# A nanobody against ribosomal protein bL21, one side chain at a time

Let me begin with a glutamate. It sat on a strand of our target, the large ribosomal subunit protein bL21 from Bacillota, and the starting nanobody met it with a salt bridge, side-chain packing and backbone hydrogen bonding all at once.

Here is the target: MYAVIVTGGKQFKVSEGDELEVEKLDAQVGDKVEIQYILKVDGEGMSTQTGVVTAEVLEHGKGDKIVVFKYKAKKNERRKNGHRQPFTRIRITSIA

And here is the starting nanobody: QVQLVESGGGSVQAGGSLRLSCAASGYTYIIAFMAWFRQAPGKGDERVAVIRRSDGSTNYADSVKGRFTISQDNAKNTVYLQMNSLKPEDTALYYCASLRLIEEYIYKLNWGQGTQVTVSS

In silico complex, binder last:
């Protein structure tokens, strides 16, 4: 069984027990959140009924740069500052 | 912040009734939904009832439909859970929760200490 959620403009296929990094949420580590899913797929098939996943906030952090590229060996270069993207790690605890 | 205080728990015989109350204080205007959860021994959390503050619409877990009723008194910032026809499997720690919108379709839960309900056969 899995559900599809949308957060930070991205879709995620999630199952109970999954951990994932999403765009930073306004919540504290240890908080529980409810996320309305757009669809659910189980042993009986796909459902478009509205429902929720519950998740626990595990940590906040800043990830690696969101653009990973390999320059050719040499060129007139633009420097990229090492800005990390803020993220929240969550664990899916239930899908209803 | 929002503070939630539950009351009304206790012991009751199967077939009996209890009414739980949850008073909210603090920044209550940020609350979109109020809910009751329960945690039974050996089971995870179950949302048994939820009410939208703005229009009073409700939803219930299948396990309690027809037996439990959530209601609200927004003038007192209080929600209630009327529990009728109680069964031993309703034995659980009951939590009141508030849900604040933090992102489109994502709500942060805030909850109180809980109140114990014990239903003996």
């Amino acid at each position: 069984m899995y559900a599809v959620i949308v957060t930070g403009g991205k879709q995620f296929k999630v199952s109970e027990g999954d951990e994932l990094e999403v765009e930073k949420l306004d919540a504290q580590v240890g908080d529980k959140v409810e996320i309305q899913y757009i669809l659910k797929v189980d042993g009986e098939g796909m459902s478009t009924q509205t429902g929720v996943v519950t998740a626990e906030v595990l940590e906040h952090g800043k990830g690696d740069k969101i653009v990973v590229f390999k320059y050719k060996a040499k060129k007139n270069e633009r420097r990229k500052n090492g800005h990390r993207q803020p993220f929240t790690r969550i664990r899916i605890t239930s899908i209803a | 912040q929002v503070q939630l205080v539950e009351s009304g728990g206790g012991s009751v015989q199967a077939g009996g009734s209890l009414r739980l109350s949850c008073a909210a204080s603090g920044y209550t205007y940020i609350i979109a939904f109020m809910a009751w959860f329960r945690q039974a021994p050996g089971k995870g959390d179950e949302r048994v009832a939820v009410i939208r503050r703005s229009d009073g619409s409700t939803n219930y877990a299948d396990s309690v439909k027809g037996r439990f009723t959530i209601s609200q008194d927004n003038a007192k910032n209080t929600v209630y859970l009327q529990m009728n026809s109680l069964k031993p499997e309703d034995t659980a720690l009951y939590y009141c929760a508030s849900l604040r919108l933090i992102e489109e379709y994502i709500y942060k839960l805030n909850w109180g200490q809980g109140t114990q309900v014990t239903v003996s056969s």

Nothing was measured in a lab, so every structure and every outcome here is a computer prediction. I number residues sequentially along each chain, with no antibody numbering scheme.

That glutamate was the target's Glu34, and its salt bridge partner was the binder's framework Arg47. Alongside ran the binder's CDR3 loop, whose Tyr105, Tyr107 and Leu109 paired backbone to backbone with the target's Gln36, Glu34 and Lys32, much like an added strand. In each round a script made one swap in the best design so far, which I will call the reference.

## Round 1: Leu109Phe

Judged against the reference, the Leu109Phe variant's predicted hold on the target was looser. The leucine, in CDR3, had packed against the target's Lys32, Val33 and Glu34. With phenylalanine, no reliable bound arrangement emerged. The side chain was still hydrophobic, so perhaps the broad, rigid ring fitted poorly so close to the paired backbones.

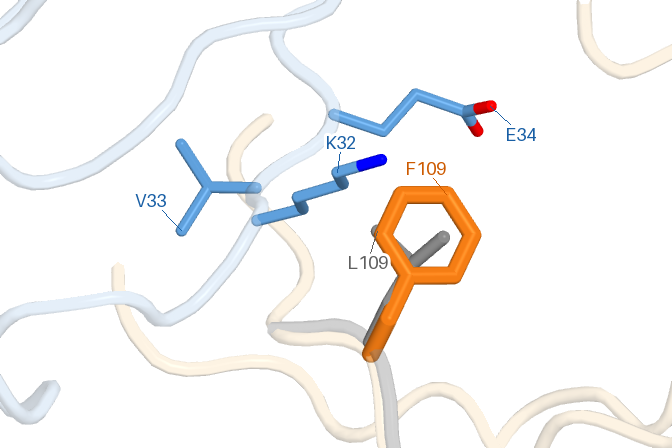
Leu109Phe beside the target's Lys32, Val33 and Glu34, with the old side chain gray, the new one orange and target residues blue. Each close-up shows one of several predicted models, with close polar atoms joined by dashes; the discussion ignores those that don't recur across predictions.

## Round 2: Ile106Leu

The expectation from the model was that Ile106Leu would weaken binding. This CDR3 isoleucine had rested on the target's Val33 and Ile35, and the variant could not be placed with confidence. Leucine has the same atoms but branches farther from the backbone, which suggests that this hydrophobic patch was sensitive to shape.

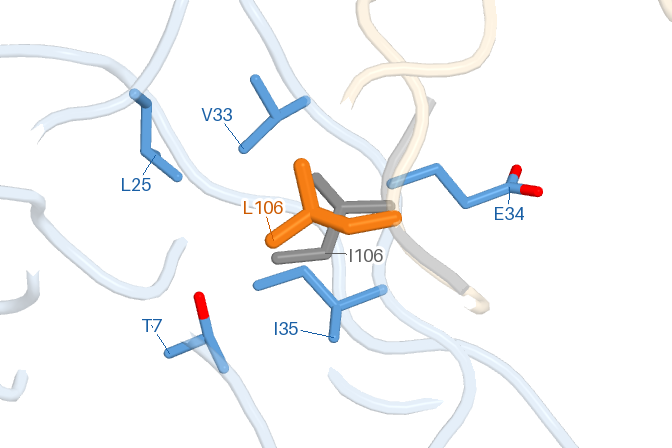
Ile106Leu with the target's Thr7, Leu25, Val33, Glu34 and Ile35.

## Round 3: Phe33Lys

For Phe33Lys, the computed result was much tighter binding, and the variant became the reference. Position 33 of the binder lay in CDR1, and neither residue there touched the target consistently, so the contacts do not explain the gain. Trading an aromatic ring for a flexible, charged chain may have changed how the neighboring CDR3 settled.

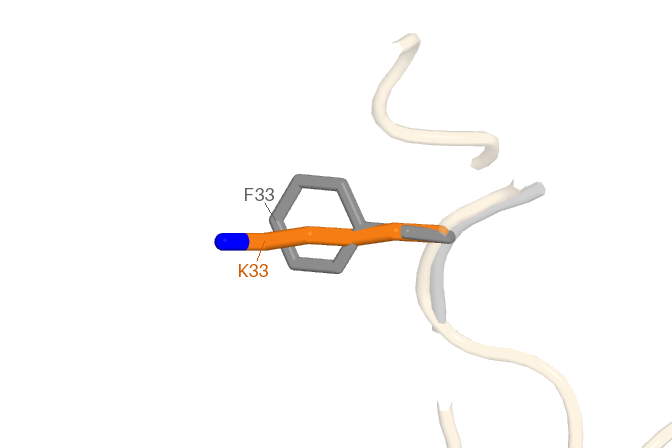
Phe33Lys, with no target residue close enough to be drawn.

## Round 4: Leu99Ser

Of the two, the reference and the Leu99Ser variant, the better predicted binder was the reference, by a wide margin. This CDR3 leucine had only grazed the target's Glu34, yet with serine the complex became uncertain. So light a contact hardly accounts for that. Possibly the leucine's nonpolar bulk also supported the loop.

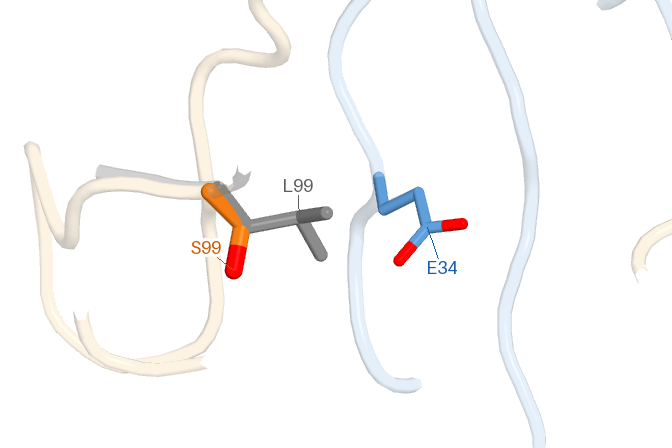
Leu99Ser near the target's Glu34.

## Round 5: Ile102Met

Set beside the reference, Ile102Met had a looser modelled grip. The CDR3 isoleucine had leaned on Asp26 in a target loop, and methionine reached Leu25 and Ala27 as well. Notice that touching more residues did not help. A compact, branched side chain may have suited this loop better than a long, flexible one.

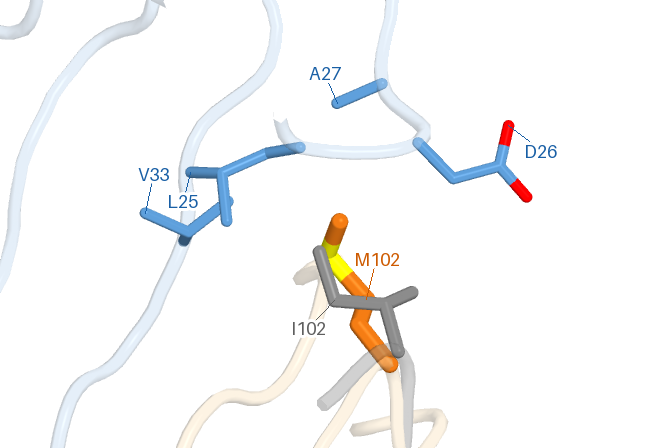
Ile102Met with the target's Leu25, Asp26, Ala27 and Val33.

## Round 6: Tyr107Lys

The prediction was that Tyr107Lys would weaken binding sharply. The tyrosine, midway along the paired stretch of CDR3, had bonded to the target's Glu34 through its backbone, and the lysine variant found no convincing placement. Lysine offers the same backbone groups, so I suspect the ring had helped hold them in position.

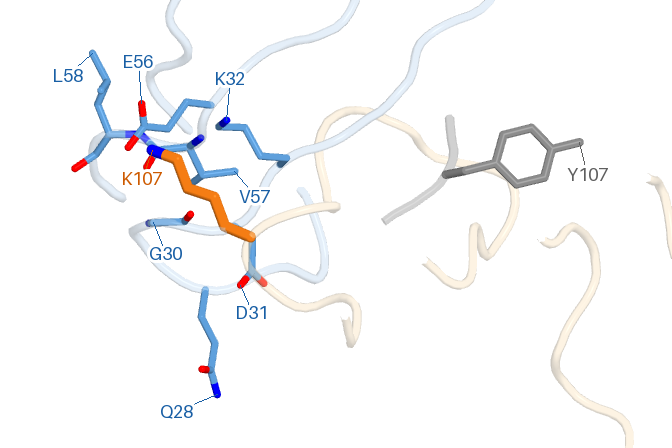
Tyr107Lys laid onto the earlier design's pose, with target residues including Asp31, Lys32, Glu56 and Leu58.

## Round 7: Leu101Gln

Leu101Gln gave tighter computed binding and was carried forward along with Lys33. Neither leucine nor glutamine at this CDR3 position made a lasting contact with the target. Farther along the loop, however, the binder's Tyr105 now packed on the target's Val6, and its Ile106 reached the target's Leu25. The polar replacement may have let the loop seat itself more closely.

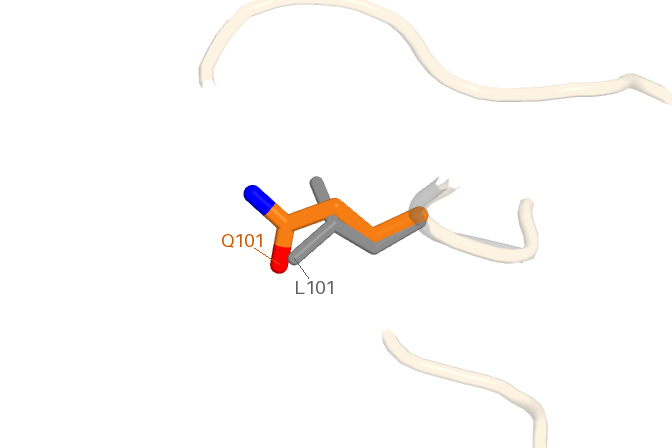
Leu101Gln, with no target residue near enough to appear.

## Round 8: Tyr107Leu

Between the reference and Tyr107Leu, the predicted advantage lay with the reference. Leucine preserved the backbone hydrogen bond to the target's Glu34. Elsewhere, the binder's Lys108 gained packing on the target's Val33, while its Arg47 lost touch with the target's Val52. That suggests a small shift in the interface once the ring was gone.

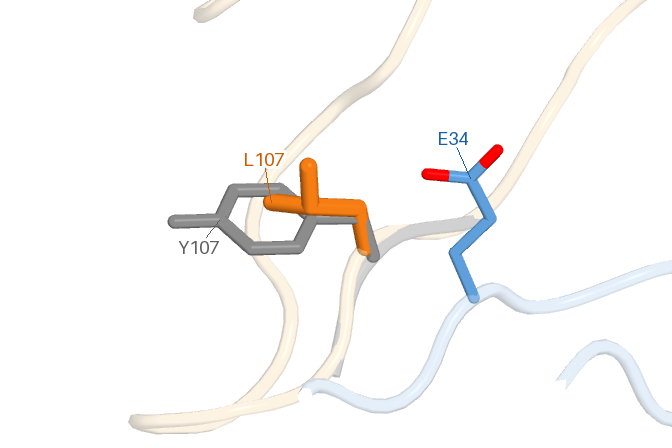
Tyr107Leu beside the target's Glu34.

## Round 9: Tyr107Ser

Compared with the reference, the Tyr107Ser variant's predicted hold was far looser. Where tyrosine had paired with the target's Glu34, serine left the whole bound arrangement in doubt. It retained a hydroxyl but almost none of the bulk, and may have given this stretch too little support.

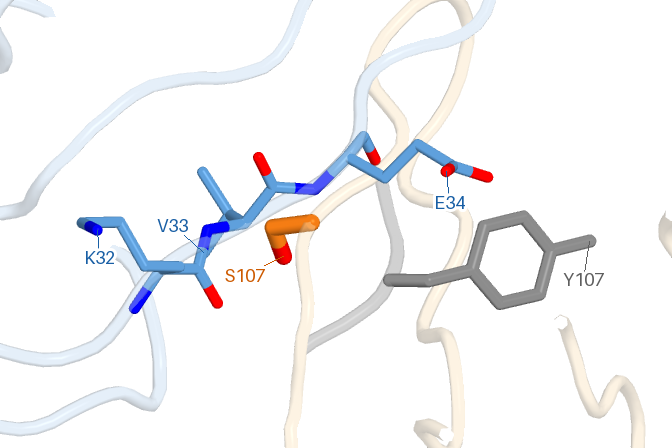
Tyr107Ser laid onto the earlier design's pose, with the target's Lys32, Val33 and Glu34.

## Round 10: Lys108Val

Lys108Val was expected to weaken binding greatly. This CDR3 lysine had packed against the target's Asp31 and formed a salt bridge with it. With valine, the model settled on no trustworthy complex. A short, uncharged side chain cannot pair with a carboxylate, which is the likeliest reason.

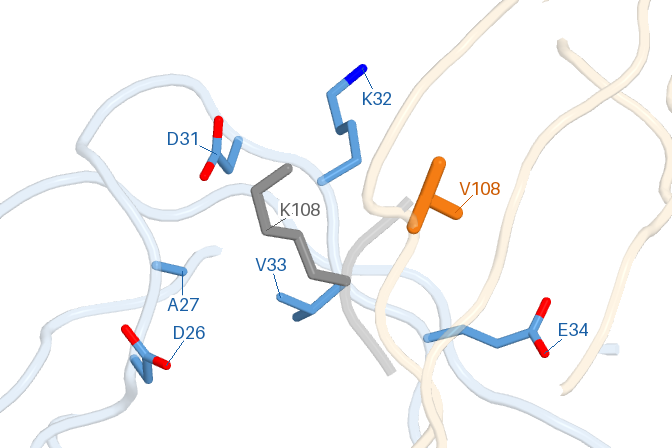
Lys108Val laid onto the earlier design's pose, with target residues including Asp26, Ala27, Asp31 and Lys32.

## Round 11: Ile106Gln

The calculation for Ile106Gln gave much weaker binding. By now the isoleucine lay against the target's Leu25, Val33 and Ile35, and glutamine produced no dependable pose. An amide would probably find few hydrogen-bond partners among those side chains. Together with the leucine result, this pointed to a need for both hydrophobicity and the right branching.

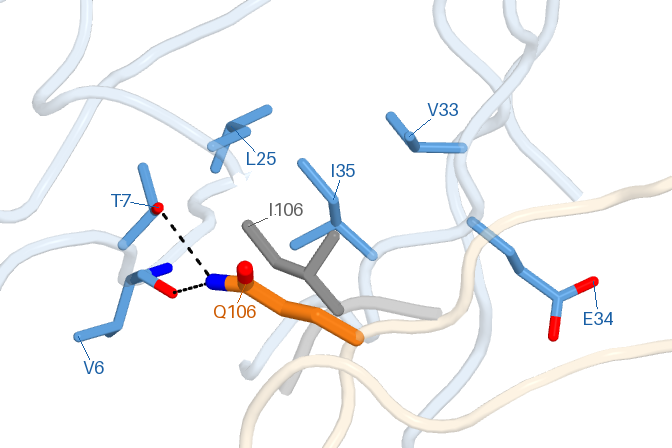
Ile106Gln with target residues including Leu25, Val33 and Ile35.

## Round 12: Tyr105His

Of the reference and Tyr105His, the better modelled binder was the reference. Histidine kept this CDR3 position's backbone bond to the target's Gln36, but lost tyrosine's packing on Gln36 and Val6. The binder's Ile106 also came away from the target's Leu25. The smaller, more polar ring apparently could not cover the same surface.

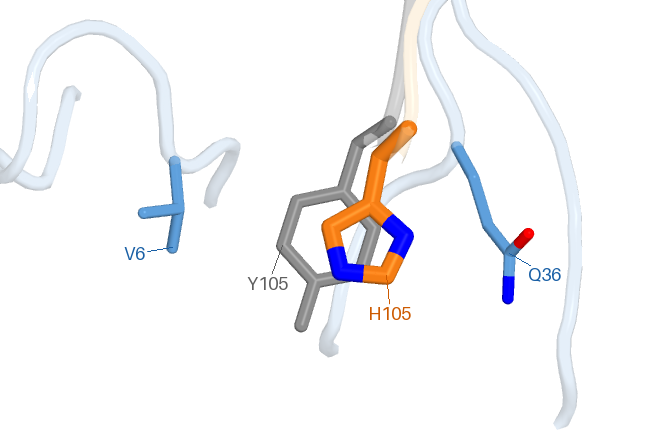
Tyr105His beside the target's Val6 and Gln36.

## Round 13: Ile102Asn

Next to the reference, Ile102Asn had a far looser computed hold. The isoleucine had packed on the target's Asp26, whereas the asparagine variant could not be positioned reliably. You might think an amide would suit an aspartate neighbor, but this spot seemed to favor nonpolar packing, consistent with methionine's milder setback.

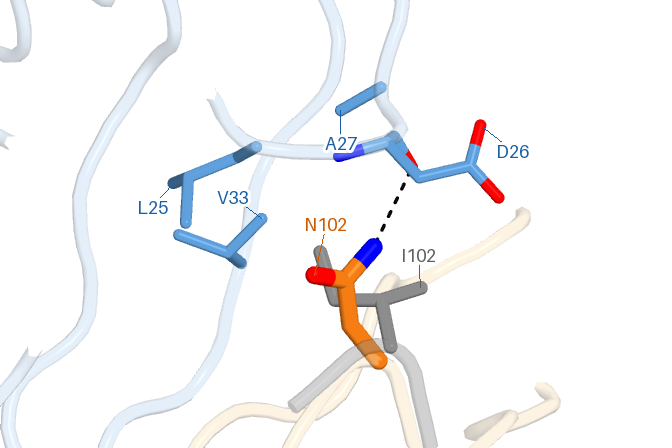
Ile102Asn with the target's Leu25, Asp26, Ala27 and Val33.

## Round 14: Tyr107Met

The forecast for Tyr107Met was that it would weaken binding. Methionine made the same backbone hydrogen bond to the target's Glu34 as tyrosine, so the contacts leave the loss unexplained. As with leucine, a sizeable nonpolar chain may have been only a partial substitute for the ring.

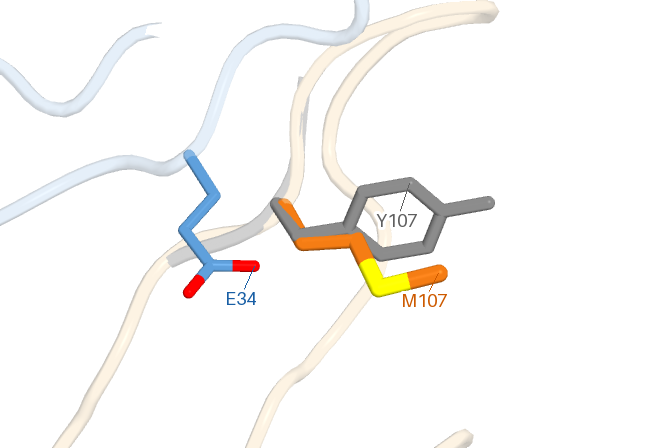
Tyr107Met beside the target's Glu34.

## Round 15: Leu109Asp

Leu109Asp came out with much weaker computed binding. The leucine had bonded to the backbone of the target's Lys32 and packed along Lys32, Val33 and Glu34. With aspartate, no credible complex formed. The swap presumably gave up nonpolar packing while bringing a negative charge close to Glu34, and the nearby lysine did not appear to compensate.

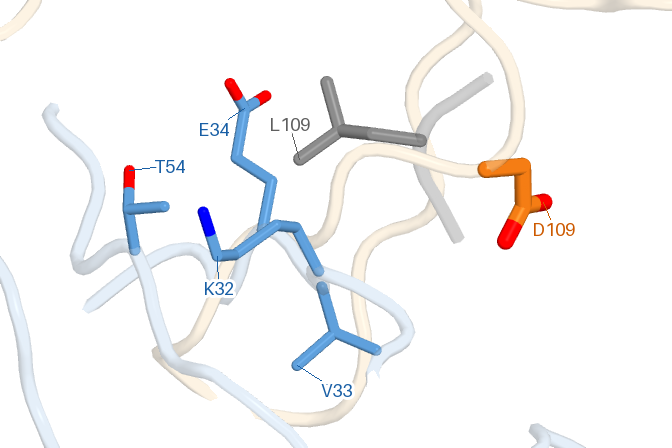
Leu109Asp laid onto the earlier design's pose, with the target's Lys32, Val33, Glu34 and Thr54.

## Round 16: Tyr107Arg

Given the reference and Tyr107Arg, the predictions preferred the reference. Arginine retained the backbone bond to the target's Glu34 but added no salt bridge. It fared less badly than lysine had in an earlier reference, so charge alone seemed a poor guide. Perhaps its flat guanidinium group imitated the ring in part.

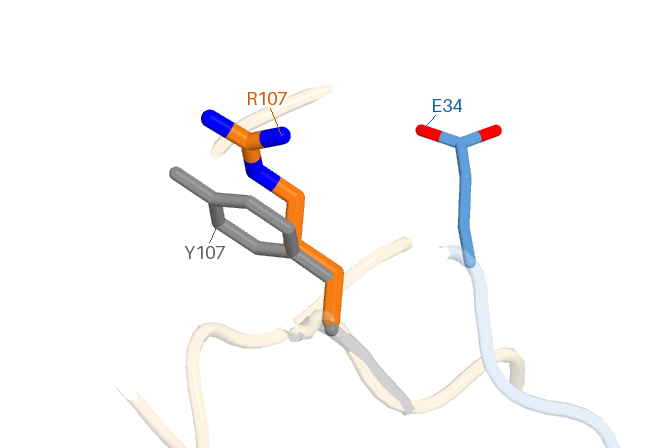
Tyr107Arg beside the target's Glu34.

## Round 17: Leu109Ile

Judged against the reference, the Leu109Ile variant's predicted hold was firmer, and it became the new reference. Like leucine, isoleucine bonded to the backbone of the target's Lys32 and packed on Lys32, Val33 and Glu34. With the same partners, the cause is uncertain. Branching next to the backbone favors a strand conformation, which may have steadied the pairing without phenylalanine's bulk or aspartate's charge.

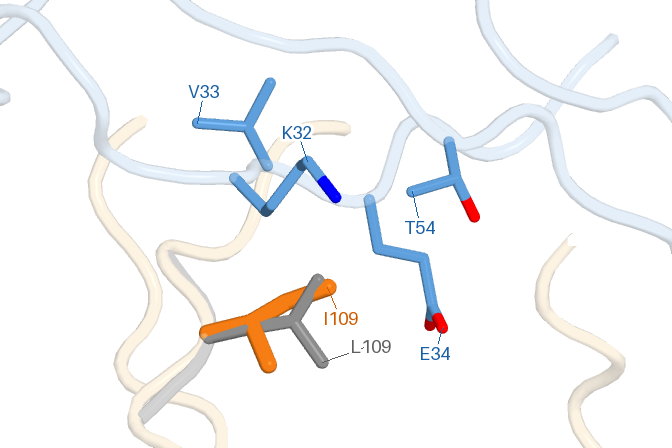
Leu109Ile with the target's Lys32, Val33, Glu34 and Thr54.

## Round 18: Leu99Asp

The model's expectation was that Leu99Asp would weaken binding severely. The leucine had packed on the target's Glu34, and aspartate left the binder's placement unresolved. Repulsion between the two acids could have contributed. But neutral serine had also done very poorly, so the loss of nonpolar bulk better fits both results.

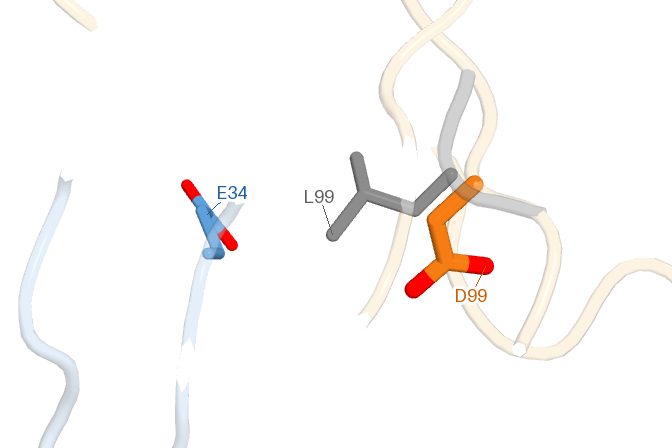
Leu99Asp near the target's Glu34.

## Round 19: Lys108Arg

For Lys108Arg, computed binding was essentially unaltered, and the reference kept its lysine. Arginine preserved the salt bridge to the target's Asp31 while moving its packing from Asp31 to Ala27, and the binder's Glu103 lost its packing on the target's Thr7. Set against valine, this suggested that a long, positively charged side chain was what mattered.

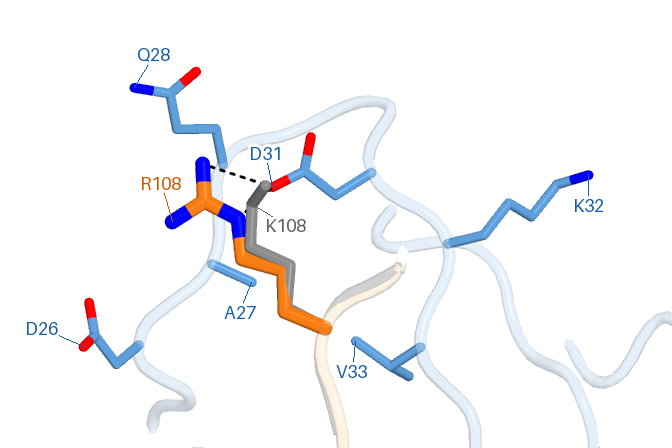
Lys108Arg with target residues including Asp26, Ala27 and Asp31.

## The design with Phe33Lys, Leu101Gln and Leu109Ile

The best design overall carried these three swaps. It was predicted to bind far better than the start, with a confidently modelled interface.

Here is its sequence: QVQLVESGGGSVQAGGSLRLSCAASGYTYIIAKMAWFRQAPGKGDERVAVIRRSDGSTNYADSVKGRFTISQDNAKNTVYLQMNSLKPEDTALYYCASLRQIEEYIYKINWGQGTQVTVSS

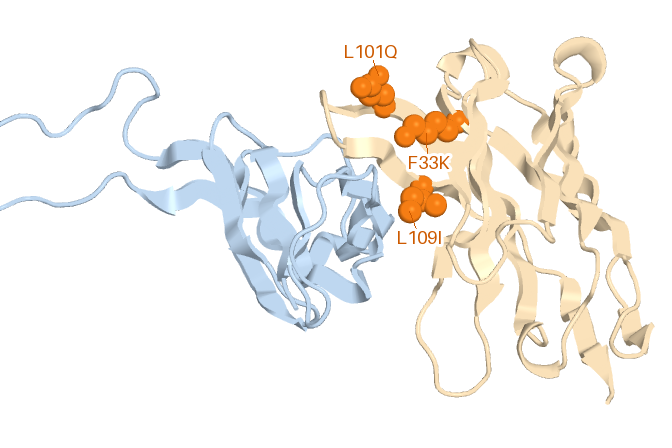
The whole final complex, with the target pale blue, the binder pale orange and the side chains that differ from the start shown as orange spheres.

## What this target wants from a binder

So what did the predictions favor? At the center was a CDR3 laid along the target's strand, with binder positions 105, 107 and 109 pairing through their backbones to Gln36, Glu34 and Lys32. The side chains mattered too. Tyrosine at 105 covered the target's Val6 and Gln36, and tyrosine at 107 outdid every replacement tried, although its only steady contact was through the backbone.

Isoleucine was favored at three binder positions: 102 against the target's Asp26, 106 on its Leu25, Val33 and Ile35, and 109 along its Lys32 to Glu34. Leucine was favored at 99, beside the target's Glu34. Position 108 called for lysine or arginine to meet the target's Asp31.

The final model also held salt bridges from the binder's Arg47, Arg100 and Asp45 to the target's Glu34, Asp26 and Lys32, respectively. The binder's Glu103 hydrogen-bonded to the target's Thr7, and its Trp111 packed on the target's Lys32. None of these was swapped, so their importance went untested. Away from direct contact, the predictions preferred lysine at binder position 33 and glutamine at 101 to the original hydrophobic residues.

The predictions argued most strongly against polar or acidic replacements at binder positions 99, 102, 106 and 109, against serine or lysine at 107, and against valine at 108. Even hydrophobic replacements cost predicted binding when the shape was less suitable, as with methionine at 102, leucine at 106 and phenylalanine at 109.